Designing a minibinder for a pyridoxamine 5'-phosphate oxidase family protein

The target is a bacterial pyridoxamine 5'-phosphate oxidase family protein.

Target sequence: MPELLDREAILREAVELARTQHGGALATMHAEDGTPYLTFVLFHLRDDGTVLFASAARSQHARNIAATPEVSFLVDNREVIRKDWTAFDRLVIEGRAVEVPARDQRHELYLRELGAKDRLTAHFISRGELYCIIPRRIVLMKGIDGGRHVADFGGAE

Starting binder, the first lead: PSVSDFKTFEEMFAYAAEQFDKFTEEDIKEVDKQLDDYVEENPDLDILQQFQAMVMIIVIYVEVKYN

Here is the predicted structure of the unmutated complex.
Amino acid sequence: MPELLDREAILREAVELARTQHGGALATMHAEDGTPYLTFVLFHLRDDGTVLFASAARSQHARNIAATPEVSFLVDNREVIRKDWTAFDRLVIEGRAVEVPARDQRHELYLRELGAKDRLTAHFISRGELYCIIPRRIVLMKGIDGGRHVADFGGAE
Amino acid sequence: PSVSDFKTFEEMFAYAAEQFDKFTEEDIKEVDKQLDDYVEENPDLDILQQFQAMVMIIVIYVEVKYN
Repeated sequence: MPELLDREAILREAVELARTQHGGALATMHAEDGTPYLTFVLFHLRDDGTVLFASAARSQHARNIAATPEVSFLVDNREVIRKDWTAFDRLVIEGRAVEVPARDQRHELYLRELGAKDRLTAHFISRGELYCIIPRRIVLMKGIDGGRHVADFGGAE
Repeated sequence: PSVSDFKTFEEMFAYAAEQFDKFTEEDIKEVDKQLDDYVEENPDLDILQQFQAMVMIIVIYVEVKYN
């Protein structure tokens, strides 16, 4: 049986995985009818499990989040795994998406963290809306045999 | 260099990012306007397609304006 990771270890490994990836799949509910909606977002995973991402100008998922802030986010290590499908790690972060508008004290810090790789990317992101996902639950699935590891953050914060 | 001179998007992006670091506020405003126009004319673009468009717009802008 694979050894279960504690919350701190799950976060550390999630951040290591995320550091190798440019983007992931954001799941939201259509504002109009509550059906599932998926989109690809560029992202940054903070050490505390908060996901940062930006929406392009006037996106469907921004409307969806405004109506239903509960979201799910998937990323895996496909950018660094070549032909070994048994080594795919998968990370799911479930939580609440919250806009971080320009007047928010965190906006400049989060923008820098999301665009820390270069100024062009930072500018592109700033043209849209900046969000964070406050995690409720993080699930890390390690390859085929490495197990399913769950970090719960509770419902309150 | 023109868009066709790059063998990969990664090479084009690296060039565009380097040029963007040198941009004046007027350069940025013009590129933003061109991207806004492009997005309005192409409403189904996702974030990656819009990013690709911005990179291409910068390369073309530099070619036209500064070469």

All structures and binding outcomes here are computed predictions, and none has been measured.

Binder Asp32 and Asp36, on helix 2, form salt bridges with target Arg127, and Asp32 also hydrogen-bonds to target His123. Would you estimate that Asp32Glu + Asp36Tyr improves, impairs or maintains binding?

Result: It impairs predicted binding, so the current lead stays. Glu32 keeps the hydrogen bond, but Tyr36 finds no steady partner. Losing both salt bridges is the likely cost.

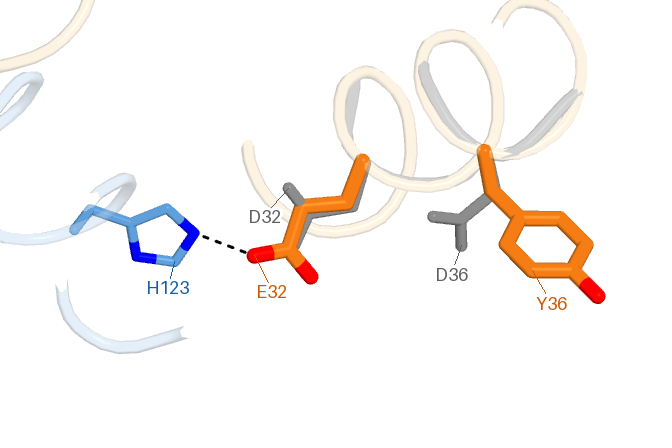
Asp32Glu + Asp36Tyr near target His123 (blue), with the old side chains (gray) overlaid on the new (orange). Throughout, dashed lines are the polar contacts of just the one model drawn; only those that persist from model to model count as bonds in the text.

Binder Ala17, on helix 1, rests against target Leu120. Up, down or flat: binding after Ala17Val?

Result: Flat in the prediction, and the mutation is not kept. Valine also reaches target Asp118, apparently to little benefit.

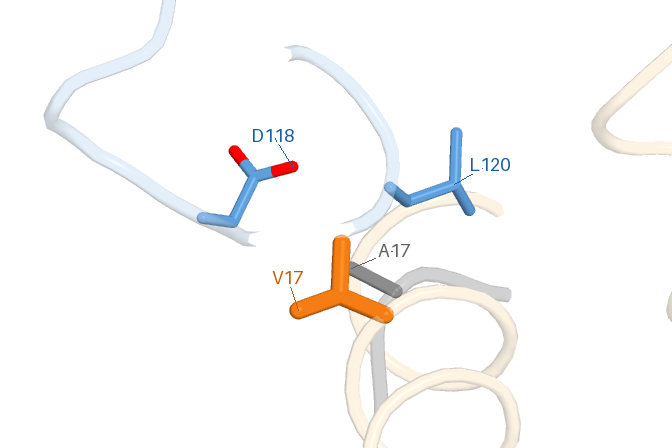
Ala17Val beside target Asp118 and Leu120.

Binder Phe13 touches target Asp118 and Leu120, binder Phe20 covers target Arg119, Leu120 and His123, and binder Asp36 pairs with target Arg127. Is Phe13Asp + Phe20Leu + Asp36Tyr bad news for binding?

Result: Yes, predicted binding suffers badly. Leu20 keeps the same partners, but Asp13 puts a charge against hydrophobic target Leu120, and Tyr36 gives up the salt bridge. Either could contribute.

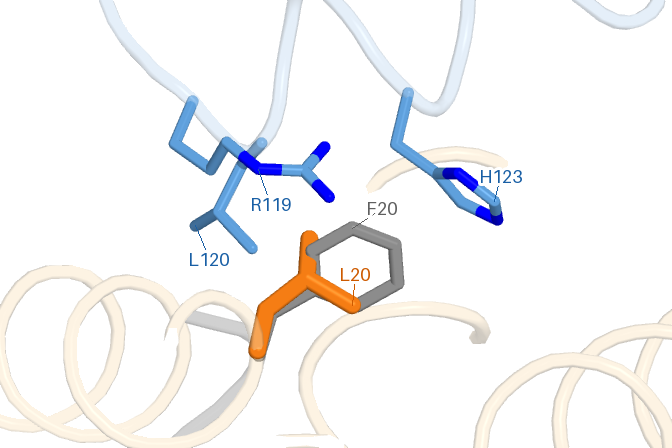
Phe20Leu among target Arg119, Leu120 and His123.

Binder Phe51, on helix 3, lies against target Phe124, while binder Asp36 offsets the charge of target Arg127. If Asp36Lys + Phe51Arg were made, would binding suffer?

Result: Yes, it is predicted to suffer. Lys36 only grazes the like-charged arginine, and Arg51 still meets target Phe124. The lost salt bridge and the charge on a nonpolar surface are both plausible causes.

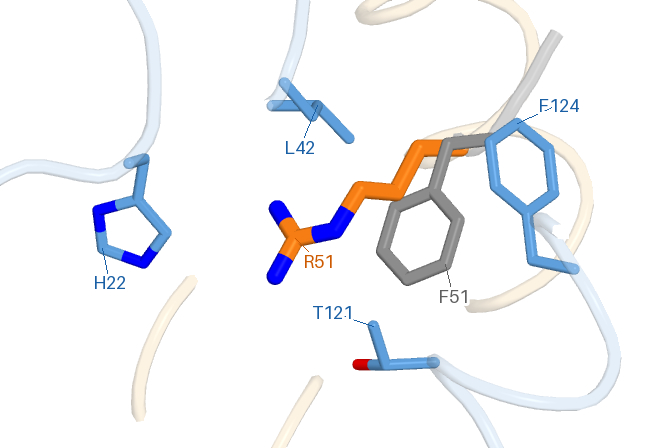
Phe51Arg with target His22, Leu42, Thr121 and Phe124.

Binder Ile58, further along helix 3, contacts target Leu120. Which direction does binding move with Ile58Ser?

Result: Nowhere; modelled binding stays about flat, and the current lead stands. The small serine hardly reaches the leucine, suggesting that this contact is dispensable or offset by adjustments elsewhere.

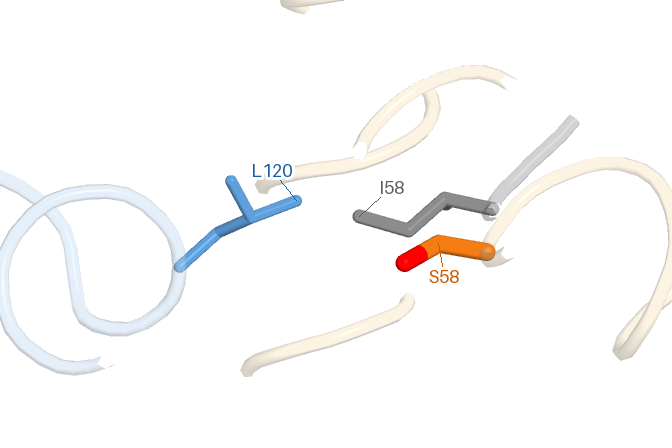
Ile58Ser next to target Leu120.

Binder Phe13 and Phe20 both meet target Leu120, and binder Phe51 meets target Phe124. Does Phe13Ile + Phe20Thr + Phe51Leu improve complementarity at the interface?

Result: No, computed binding worsens greatly. The binder shifts, Thr20 and Leu51 only brush the target, and binder Asp32 loses its hydrogen bond to target His123. Removing three rings together probably leaves too little bulk to seat the binder.

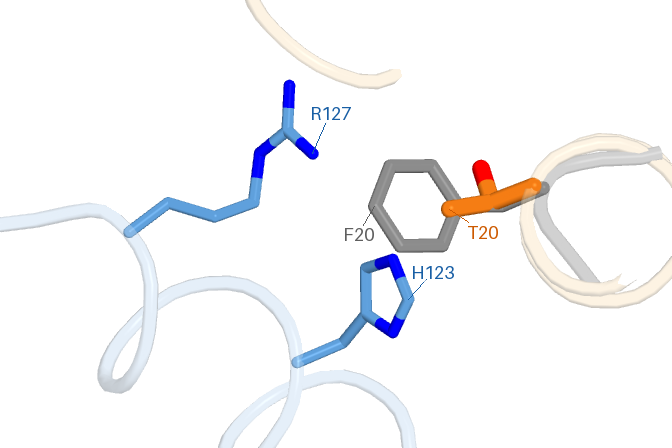
Phe20Thr near target His123 and Arg127, with the old binder overlaid on the new pose.

Binder Ile47, at the start of helix 3, touches target Ala54 and Phe124. What is your estimate for Ile47Thr: improved, impaired or maintained binding?

Result: Predicted binding is roughly maintained, and the current lead is unchanged. Threonine keeps target Phe124 and loses target Ala54, which seems to matter little.

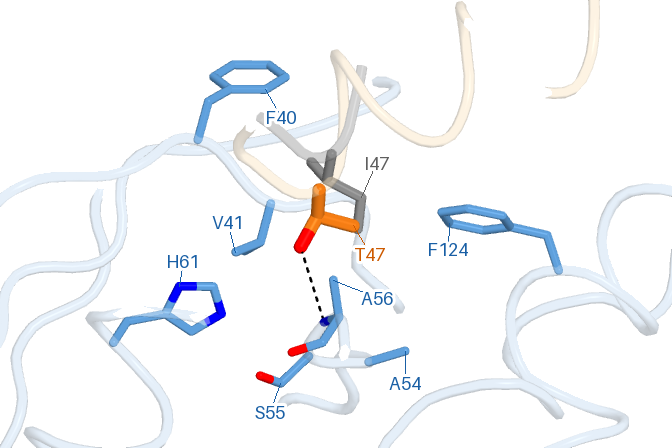
Ile47Thr with target Phe40, Val41, Ala54 and Phe124.

The ring of binder Phe13 leans on target Asp118 and Leu120. After Phe13Leu, is binding up, down or flat?

Result: About flat, as modelled, so the current lead stays. Leucine just skims target Leu120, while binder Asp21 gains a salt bridge to target Arg119 that may compensate.

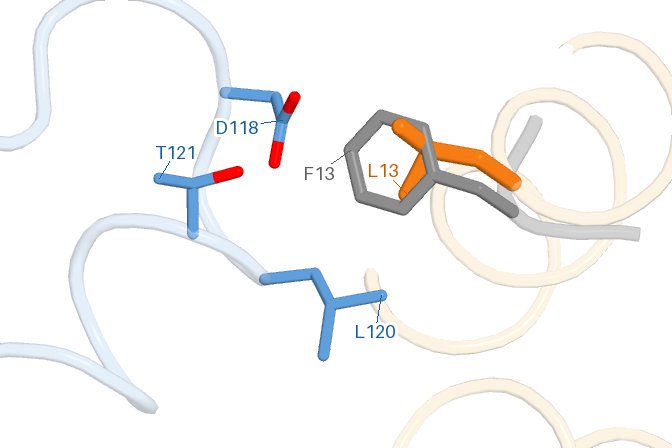
Phe13Leu beside target Asp118, Leu120 and Thr121.

Binder Ala17 touches target Leu120, whereas binder Val64, on helix 3, has no steady target contact. Does Ala17Val + Val64Ile spell trouble for binding?

Result: No, the prediction is neutral, and neither mutation is kept. Val17 again adds target Asp118, and Ile64 remains off the interface, where extra bulk presumably offers nothing.

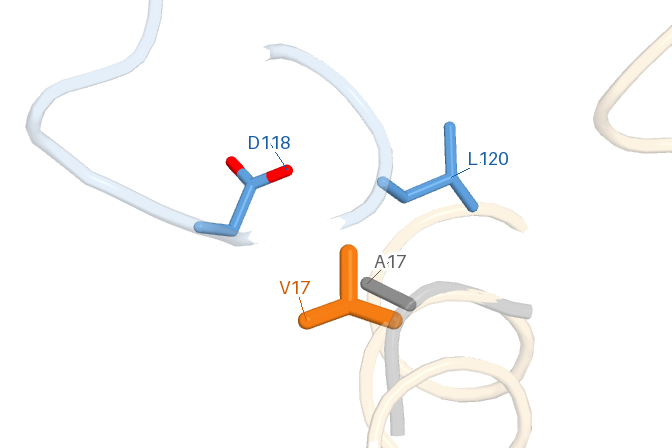
Ala17Val against target Asp118 and Leu120.

Binder Phe20 spans target Arg119, Leu120 and His123. If Phe20Leu were made alone, would binding suffer?

Result: No, it is expected to hold steady, and the current lead remains. Leucine reaches the same residues, so a sizeable hydrophobic group seems sufficient. The earlier loss involving Phe20Leu therefore probably came from its companion mutations or from the combination.

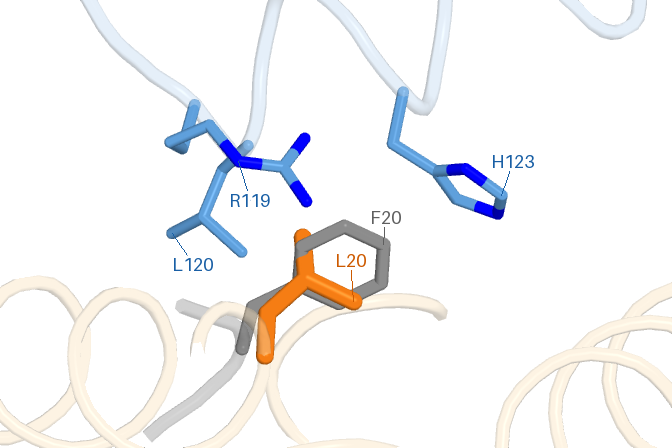
Phe20Leu facing target Arg119, Leu120 and His123.

Binder Phe20 and Ile28 share target His123, and binder Leu48 sits on the target strand bearing Phe40 and Leu42. Which way does binding move with Phe20Tyr + Ile28Tyr + Leu48Glu?

Result: Sharply downward in the prediction. The binder can no longer be placed reliably, so contacts cannot explain the loss. A charged glutamate facing the hydrophobic strand is one suspect, and crowding by the tyrosines another.

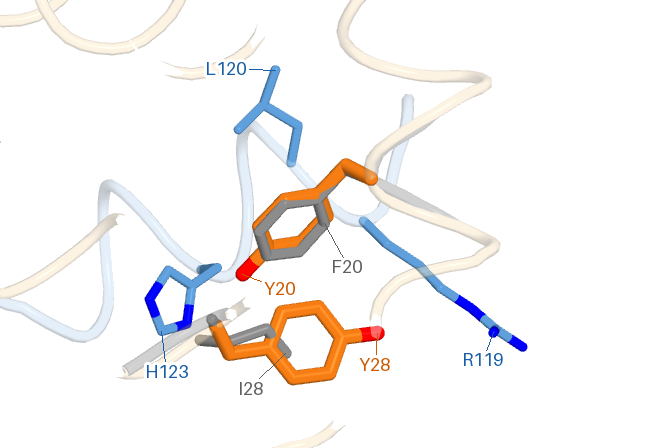
Phe20Tyr + Ile28Tyr laid onto the earlier pose, near target Arg119, Leu120 and His123.

Along helix 3, binder Leu48 contacts target Phe40 and Leu42, binder Met54 contacts target Leu120 and Phe124, and binder Val55 grazes target Leu120. Does Leu48Tyr + Met54Tyr + Val55Ala improve the fit to the target?

Result: Yes, predicted binding improves, and this variant becomes the current lead. Both tyrosines keep the old partners, with Tyr48 adding target His22 and Gly23 and Tyr54 adding target His123. Ala55 makes no steady contact. Broader aromatic coverage probably helps, though no single mutation can be credited.

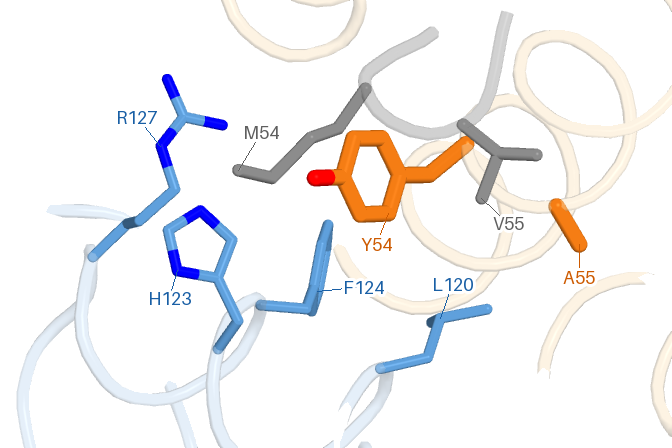
Met54Tyr + Val55Ala with target Leu120, His123, Phe124 and Arg127.

In this lead, binder Phe13 still touches target Asp118 and Leu120. Do you estimate that Phe13Leu improves, impairs or maintains binding?

Result: It improves computed binding and joins the current lead. Leu13 contacts target His22 and Leu120. The same mutation was neutral before, so the changes in helix 3 may let leucine settle differently. A mutation's value can depend on its background.

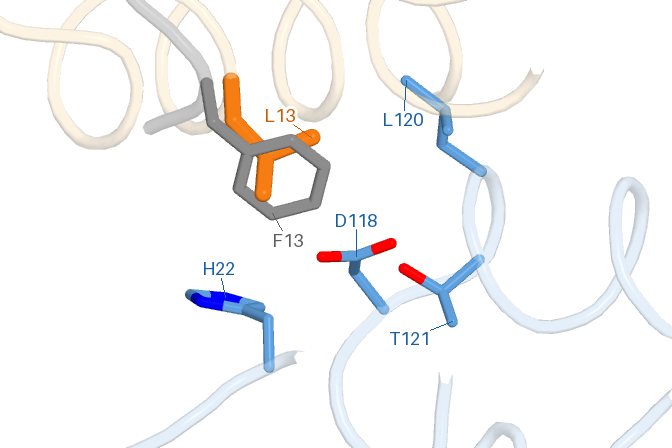
Phe13Leu among target His22, Asp118, Leu120 and Thr121.

Binder Glu10 pairs with target Arg82 but lies near the like charge of target Glu79. Binder Ile47 touches target Val41, Ala54, Ser55 and Phe124, and binder Ile58 touches target Leu120. Up, down or flat: binding after Glu10Trp + Ile47Trp + Ile58Leu?

Result: Down, by prediction. Trp47 reaches further, to target Ala56, Ile125 and Gly128, and Leu58 keeps its partner. Trp10 gives up the salt bridge and meets target His22, which binder Tyr48 loses, while binder Leu13 leaves target Leu120. The bulky rings may displace more useful contacts than they add.

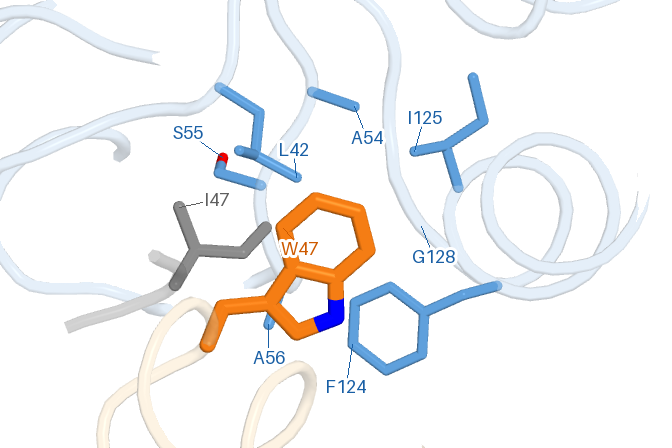
Ile47Trp with target Ala54, Ser55, Ala56, Phe124, Ile125 and Gly128.

Binder Leu13 contacts target His22 and Leu120, binder Asp36 pairs with target Arg127, and Asp46, in a binder loop, brushes target Thr39 and Phe40. Is Leu13Phe + Asp36Met + Asp46Ser bad news for binding?

Result: Yes, modelled binding suffers greatly. Phe13 trades target His22 for target Asp118, Met36 has no steady partner, and Ser46 stays marginal. Undoing the helpful leucine while removing a salt bridge likely explains much of the drop.

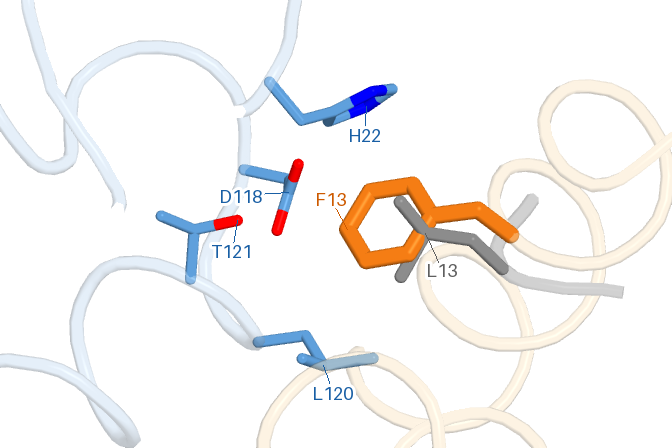
Leu13Phe beside target His22, Asp118, Leu120 and Thr121.

Binder Glu10 lies near target Glu79 and Arg82, and binder Ile47 rests on target Val41, Ala54, Ser55 and Phe124. If Glu10Asp + Ile47Thr were made, would binding suffer?

Result: No, it is predicted to improve, and both mutations enter the current lead. Asp10 loses the salt bridge and remains near target Glu79, but hydrogen-bonds to target His22, which binder Phe9 now touches in place of binder Leu13. The backbone of Thr47 hydrogen-bonds to that of target Phe40. Shorter side chains may allow a closer approach, although their contributions are not separated in this background.

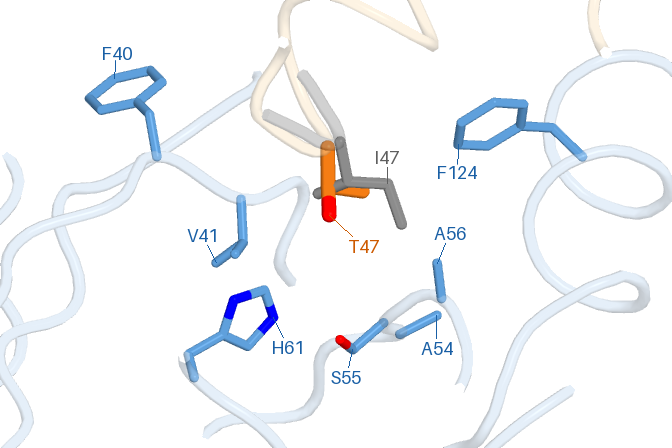
Ile47Thr near target Phe40, Val41, Ala54, Ser55 and Phe124.

Binder Tyr48 covers target His22, Gly23, Phe40 and Leu42, and binder Phe51 covers target Leu42, Leu120, Thr121 and Phe124. Which direction does binding move with Tyr48Asp + Phe51Leu?

Result: Steeply downward, as computed, so the current lead stands. Asp48 retains only target Phe40, Leu51 retains only target Leu42 and Phe124, and binder Thr47 loses its backbone bond to target Phe40. Reduced packing and a charge against the hydrophobic strand probably both contribute.

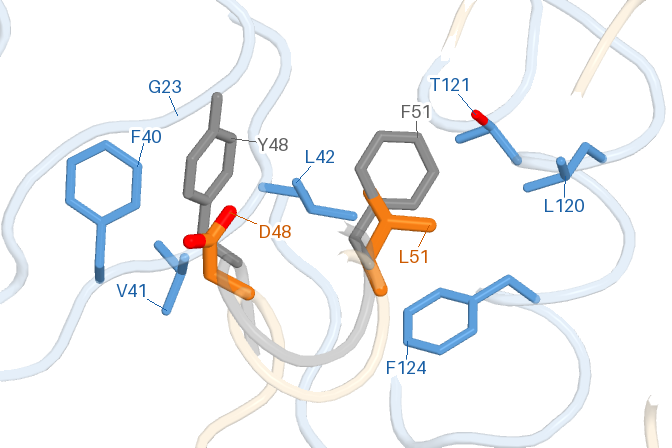
Tyr48Asp + Phe51Leu with target Gly23, Phe40, Leu42, Leu120, Thr121 and Phe124.

The best design overall carries Glu10Asp + Phe13Leu + Ile47Thr + Leu48Tyr + Met54Tyr + Val55Ala and is predicted to bind far better than the start.

Final sequence: PSVSDFKTFDEMLAYAAEQFDKFTEEDIKEVDKQLDDYVEENPDLDTYQQFQAYAMIIVIYVEVKYN

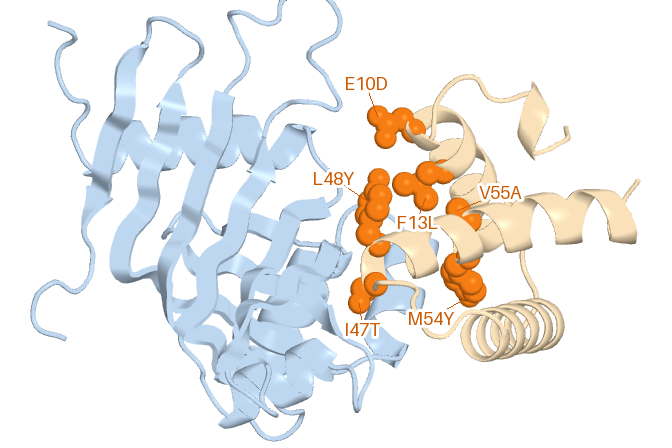
The final complex, with the target pale blue, the binder pale orange and the mutated side chains as orange spheres.

What, then, does this target want? The predictions favor hydrophobic coverage of the target's helical Leu120 and Phe124 and its strand residues Phe40 and Leu42. The binder supplies this with aromatic rings at 48, 51 and 54, leucine at 13 alongside them, and a large hydrophobic residue at 20. Around that core, the favored design has binder Asp32 and Asp36 pairing with target Arg127, binder Asp10 bonding to target His22, and a compact threonine at binder position 47 beside the target strand.

The predictions disfavor variants that put charges at binder positions 13, 48 or 51, replace Asp36, remove several rings at once, or add tryptophans at 10 and 47. Each of these warnings rests on combined mutations, so the blame on any one position remains an inference.